A tryptophan stood on a helix at the centre of this site, with glutamine, glutamate and asparagine side chains around it and a short strand close by. The target was ribosomal protein S10 from Heterosigma akashiwo, possibly a single domain of it, and the binder was a nanobody, numbered sequentially along its chain. Every structure and binding outcome here was computed, and none was measured.

Target sequence: MQCRISIESFCVKSINHFVQHLEWFLNSKTMVHSTFKNFWSVKVVYLPTLKKKHTLLKSPHVNKTAREQFEVRIYKRLICIDTCVPLKKQSFLRIIYSLQKLLTTKSYNKFMRSKINIFI

Starting nanobody: QVQLVESVGGLVQPGDSLRLSCAASGPTSDIRSMAWFRQVPGKEREFVSHINSAGYTNYADSVEGRFTISRDSAKRTVYLQMNTLAPEDTAAYYCAATNQYGLNIYREDYYDSWGQGTLVTVSS

Predicted starting complex, target first:
């Protein structure tokens, strides 16, 4: 069973903080019963950063290109969560529901866009 | 390479407290998390505690409630406050660090840097 979380943000600090919060959540006693410790495989994939460049003209009546360019960067991560042992479908879905609740908390919705995909 | 140096341990009595520190040097910007392990002679090294760079902590069941891991990012130092020490806490304590986001934080092979270890003895 697999769960994939796609995360996008302008703020790399927010993504890094969430990844570390998720690490703690998955290693917590509520997510890892003593018989299921070490049954999670998680991988963080760094996807290509989306870069958008914008050019501002300093003045429309000046032909000298005092161009100012700024770059908007959208950082992308893919978090792949695999179970190393067969779990009951309902146990897996309960874990995914808890992850959804974590992702929809107020502090993460402000600066991150996320999507969860489940493969059973 | 990241180098880790533990503080001097000690000999204490049951019920006492002891604080260990581990200072990191070298390319410490690569450190994502730090941990403490311990080893009783003749046994495998066992997980004690872990802290990541966001400050989230995990503990082994045998030490939870008695031990506290913390860090000082400015000093690149991790601490282990050990309270209510018992004879079964007698071991060599090792500091560890990794440059990866950790799952299976309980496994030795997830850590790429290790300290030399420091002996803690709890006996009457």
């Amino acid at each position: 069973m697999q769960c994939r979380i796609s995360i996008e943000s302008f703020c790399v600090k927010s993504i890094n903080h969430f990844v570390q919060h998720l690490e703690w959540f998955l290693n917590s006693k509520t997510m890892v019963h003593s018989t299921f410790k070490n049954f999670w495989s998680v991988k963080v994939v760094y996807l290509p950063t989306l870069k958008k460049k914008h050019t501002l003209l300093k003045s429309p009546h000046v032909n000298k290109t005092a161009r100012e360019q700024f770059e908007v960067r959208i950082y992308k991560r893919l978090i792949c969560i695999d179970t190393c042992v067969p779990l009951k479908k309902q146990s897996f879905l309960r874990i995914i529901y808890s992850l959804q609740k974590l992702l929809t908390t107020k502090s993460y919705n402000k600066f991150m866009r996320s999507k969860i995909n489940i493969f059973i | 390479q990241v180098q880790l140096v533990e503080s001097v341990g000690g000999l204490v009595q049951p019920g006492d407290s002891l604080r260990l520190s581990c200072a990191a040097s070298g390319p410490t910007s690569d450190i994502r998390s730090m941990a403490w392990f311990r080893q009783v002679p003749g046994k495998e090294r066992e997980f004690v505690s872990h802290i990541n760079s966001a400050g989230y902590t995990n503990y082994a069941d045998s030490v939870e409630g008695r031990f506290t891991i913390s860090r000082d990012s400015a000093k690149r130092t991790v601490y282990l406050q050990m309270n209510t020490l018992a004879p079964e806490d007698t071991a060599a304590y090792y500091c560890a660090a990794t440059n990866q986001y950790g799952l299976n934080i309980y496994r030795e092979d997830y850590y790429d840097s290790w300290g030399q270890g420091t002996l803690v003895t709890v006996s009457s």

In the starting model, the nanobody's CDR2 lay along the target helix from H17 to W24. Its CDR3 reached N27 farther along that helix and V42 on the strand.

The first step, A54R in CDR2, was predicted to destabilize the complex. The alanine had rested against the target's Q20 and hydrogen-bonded to it through its backbone. With arginine, no reliable binding mode emerged, perhaps because a long, charged side chain could not fit so close to the helix.

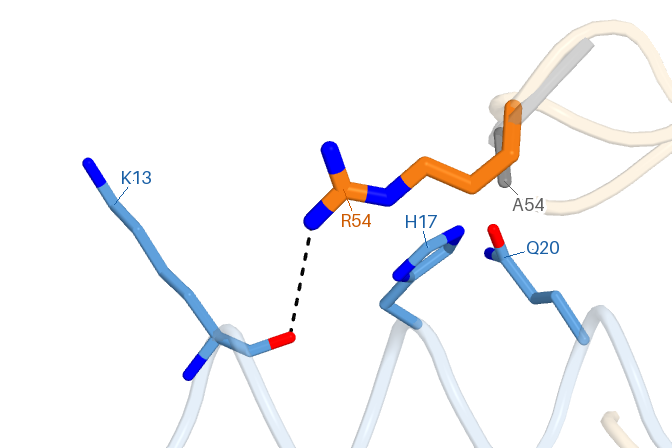
A54R near the target's K13, H17 and Q20, with the old side chain in gray, the new one in orange and target residues in blue. Here and below, any dashes link polar atoms that lie close in one sampled model; only those that persist from model to model count as bonds in the text.

I105A, in CDR3, was expected to hurt. The isoleucine had leaned on the target's N27, and with only a methyl group left, the nanobody found no convincing placement. Even a polar side chain offers a surface to pack against, and alanine probably covered too little of it.

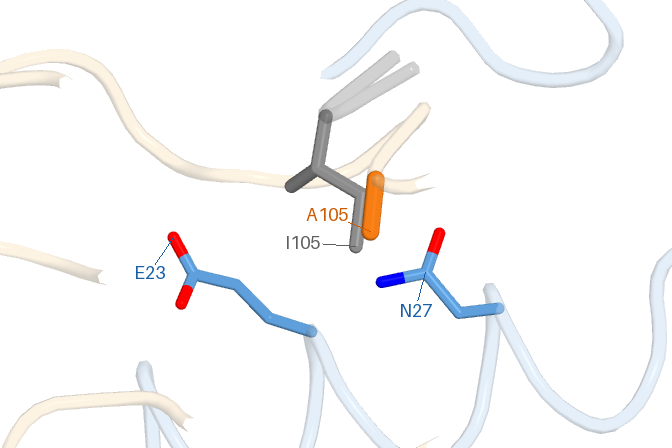
I105A beside the target's E23 and N27.

The CDR2 pair Y56R and N58S was predicted to bind worse. The tyrosine had nestled among the target's H17, Q20, H21 and W24, with a hydrogen bond to H21, whereas N58 had only grazed W24, N27 and S28. The variant's position was uncertain. Losing the ring seemed the likelier cause, though this step could not separate the two replacements.

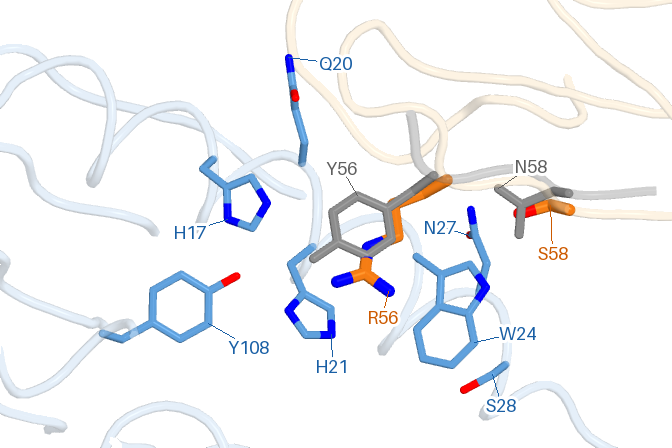
Y56R and N58S with the target's H17, Q20, H21, W24, N27 and S28.

S53A left predicted binding about the same, and the serine stayed. Its side-chain hydrogen bond to the target's Q20 disappeared, while the backbone bond survived. The hydroxyl apparently added little, as is common where water competes for the same partner.

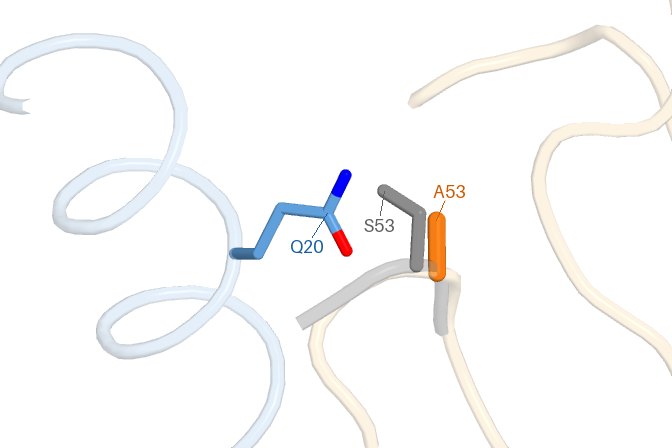
S53A next to the target's Q20.

Together, N58Q and I105M were predicted to destabilize the complex. Both brought longer, more flexible side chains near the target's N27, and the model no longer settled on an arrangement. Methionine may have been a poor substitute for the compact, branched isoleucine, but either replacement could have been responsible.

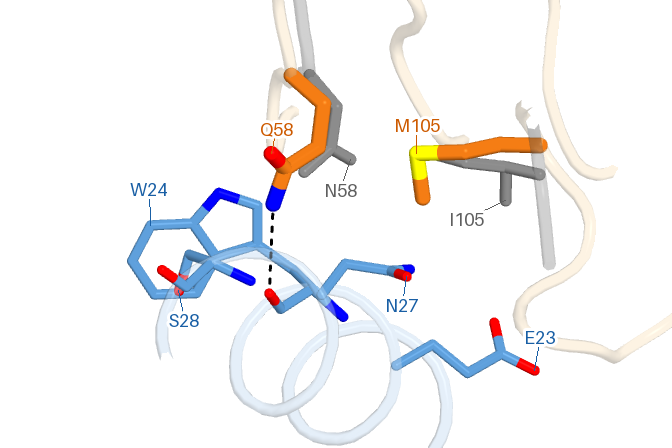
N58Q and I105M near the target's E23, W24, N27 and S28.

Y101T with I105R, both in CDR3, was expected to hurt. Y101 had hydrogen-bonded to the target's N16 and lain against V19 and Q20, while I105 had covered N27. Shortening one and charging the other plausibly weakened both footholds, and no dependable model of the complex remained.

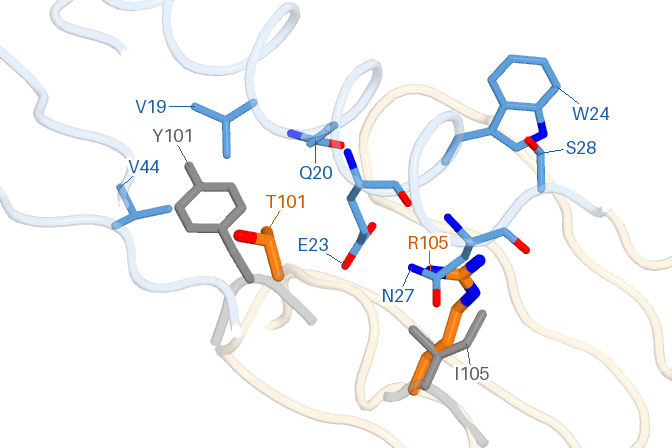
Y101T and I105R, laid onto the earlier design's pose, with the target's V19, Q20, E23, W24 and N27.

A variant carrying Y56S and G102N was predicted to bind worse. Serine kept a hydroxyl but lacked the ring that had spanned the target's H17 to W24. G102 had only brushed E23 and N27, and its part in the result was unclear, since the variant could not be placed with confidence.

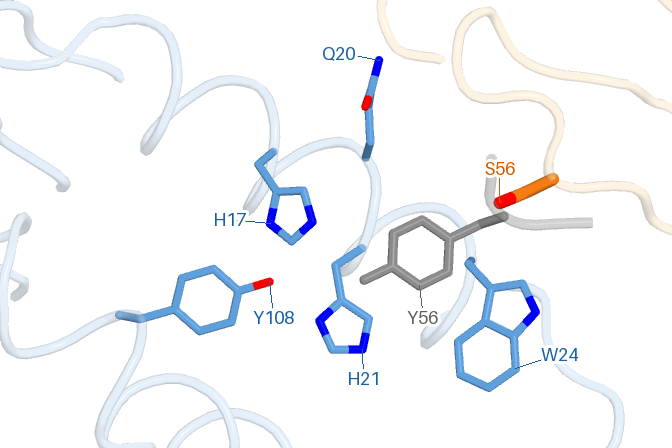
Y56S among the target's H17, Q20, H21 and W24.

Y56R on its own was predicted to destabilize the complex. The binding mode again became uncertain, so this replacement was enough without N58S. Arginine can stack on aromatic groups, but it apparently could not stand in for a rigid, neutral ring among the target's histidines and W24.

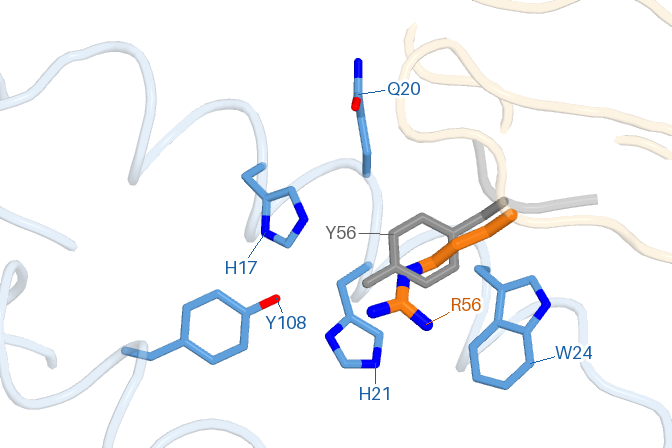
Y56R among the target's H17, Q20, H21 and W24.

Combining Y56D with N104I was expected to hurt. Aspartate put a short, charged group where the ring had been, and isoleucine replaced an asparagine that had scarcely reached the target's W40. No trustworthy pose resulted. That fitted a need for a ring at position 56, although N104I may have contributed.

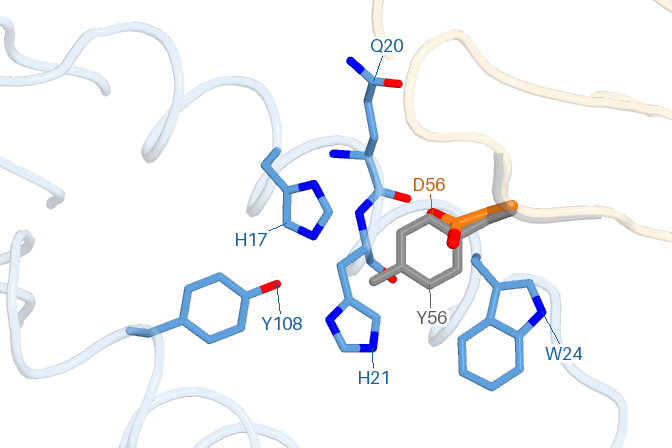
Y56D, laid onto the earlier design's pose, with the target's H17, Q20, H21 and W24.

L103W, in CDR3, was predicted to bind far better, and it became the best design so far. Leucine had touched the target's L26 and V42. Tryptophan kept those contacts and extended to V19, L22 and E23, while the backbone of neighbouring G102 gained a hydrogen bond to N27. The broad indole seemed to fill a largely hydrophobic patch between helix and strand that leucine had only partly covered.

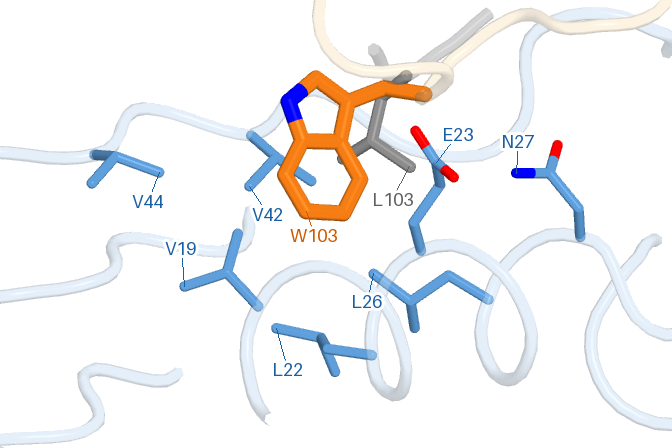
L103W with the target's V19, L22, E23, L26, N27 and V42.

On that background, N58Q with W103M was predicted to destabilize the complex. The glutamine packed against the target's W24 and N27 and hydrogen-bonded to the W24 backbone. Methionine made a backbone hydrogen bond to N27 and lay on W40 and V42, but gave up V19, L22, E23 and L26. The lost packing probably outweighed the new contacts.

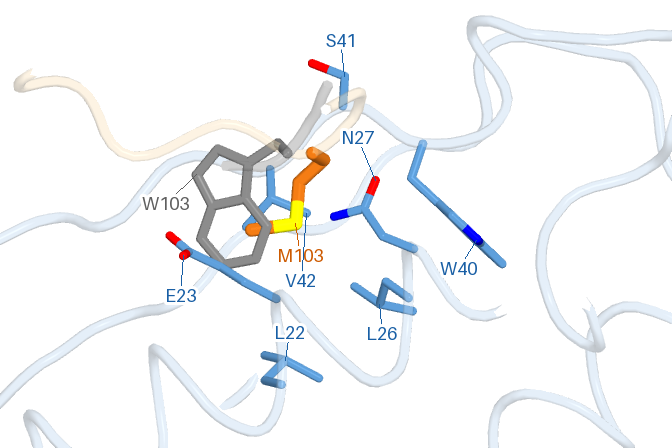
W103M with the target's L22, E23, L26, N27, W40 and V42.

W103L together with I105N was predicted to bind far worse. It removed both the indole and the isoleucine's cover of the target's N27, leaving no well-defined complex. The starting design had held its pose with leucine at 103 and differed from this variant only at 105, which suggested that asparagine there was a liability in itself.

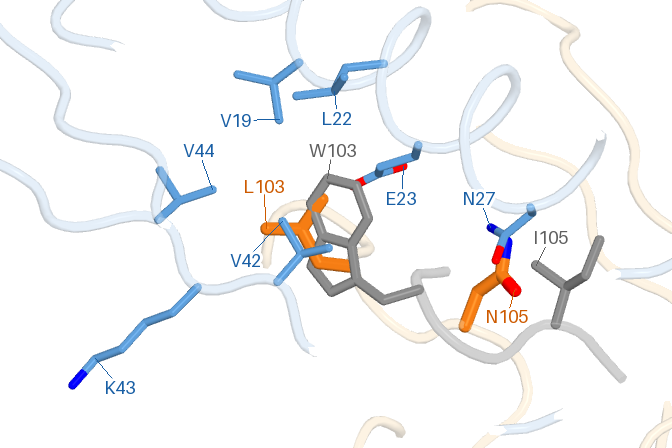
W103L and I105N near the target's V19, L22, E23, N27 and V42.

G102T and Y106R, both in CDR3, were predicted to stabilize the complex, and both joined W103 in the best design so far. Threonine retained the glycine's backbone hydrogen bonds to the target's E23 and N27 and added a side-chain bond to E23, whose carboxylate is a good partner for a hydroxyl. Arginine gave up the tyrosine's bond to the N27 backbone and lay against K37 instead. The threonine's bond was an appealing explanation, but neither replacement was tested alone.

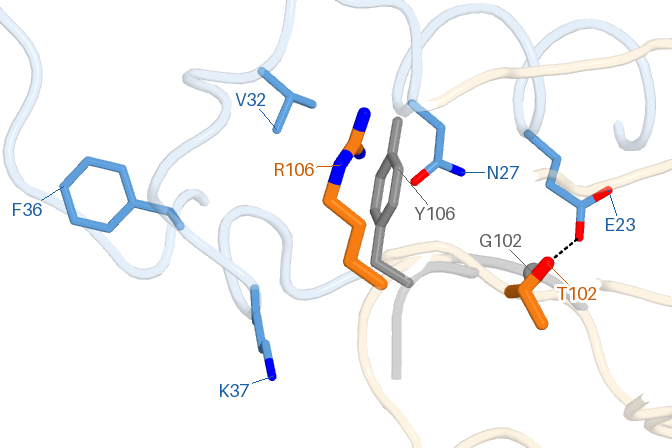
G102T and Y106R with the target's E23, N27, F36 and K37.

W103H was expected to hurt greatly. Histidine touched only the target's S41 and V42, losing the indole's packing on the helix. The nanobody's T102 also lost its backbone bond to N27, and its R107 came away from K37. A smaller, more polar ring seemed unable to fill the patch or hold the loop in place.

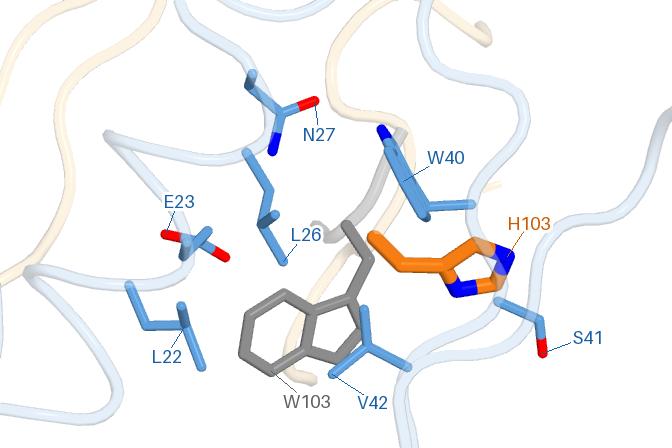
W103H with the target's L22, E23, L26, S41 and V42.

Y56F with N58L was expected to help, and the pair was carried forward. Phenylalanine kept the packing on the target's H17, Q20, H21 and W24 without the hydrogen bond to H21, suggesting that the ring mattered more than the hydroxyl. N58 had by then rested on N27 alone, and leucine spread across W24, N27 and S28. Fuller nonpolar cover of W24 may have helped, though the credit could not be divided.

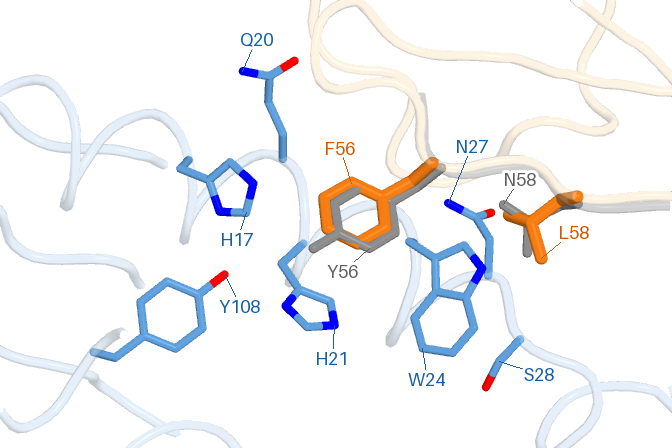
Y56F and N58L with the target's H17, Q20, H21, W24, N27 and S28.

Q100R made no appreciable difference to predicted binding and was not kept. The glutamine had no lasting contact with the target, and arginine only skimmed E23, apparently too loosely to profit from the opposite charge.

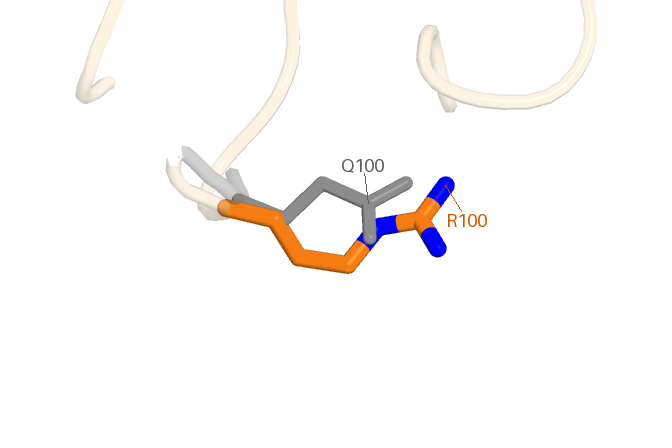
Q100R, with no target residue close enough to be drawn.

The best design overall carried Y56F, N58L, G102T, L103W and Y106R. It was predicted to bind far better than the starting nanobody, with a confidently modelled interface.

Final nanobody: QVQLVESVGGLVQPGDSLRLSCAASGPTSDIRSMAWFRQVPGKEREFVSHINSAGFTLYADSVEGRFTISRDSAKRTVYLQMNTLAPEDTAAYYCAATNQYTWNIRREDYYDSWGQGTLVTVSS

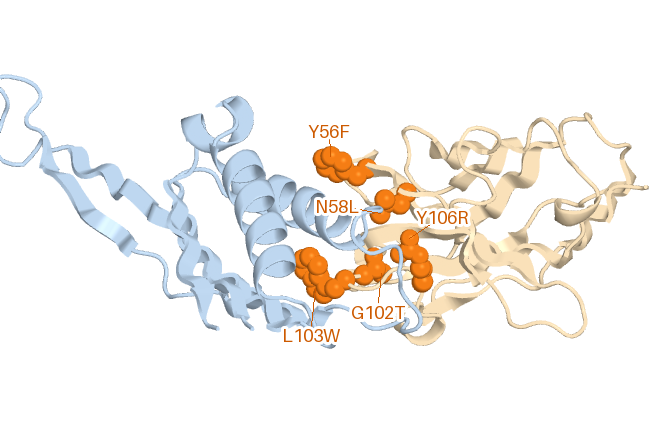
The whole final complex, with the target in pale blue, the nanobody in pale orange and side chains that differ from the start as orange spheres.

The predictions favored a nanobody that held the target helix with two aromatic side chains. Tryptophan at 103 covered V19, L22, E23, L26 and V42, and leucine, methionine and histidine all accompanied poorer outcomes there. Phenylalanine or tyrosine at 56 lay among H17, Q20, H21 and W24, and variants with a charged or small polar residue in its place lost their pose.

Around these anchors, the models favored a small alanine at 54 against the target's Q20 and isoleucine at 105 on N27. Leucine at 58 beside W24 and threonine at 102 bonded to E23 were also favored, though each only as part of a pair. In the final model, the nanobody's N52 and T57 added hydrogen bonds to the helix, Y101 rested on V19, and N104 and R107 engaged the target loop around N38. Positions 53 and 100 tolerated the replacements tried. The changes to avoid, by these predictions, were crowding position 54 with arginine, exchanging the isoleucine at 105 for something small or polar, and giving up either aromatic anchor.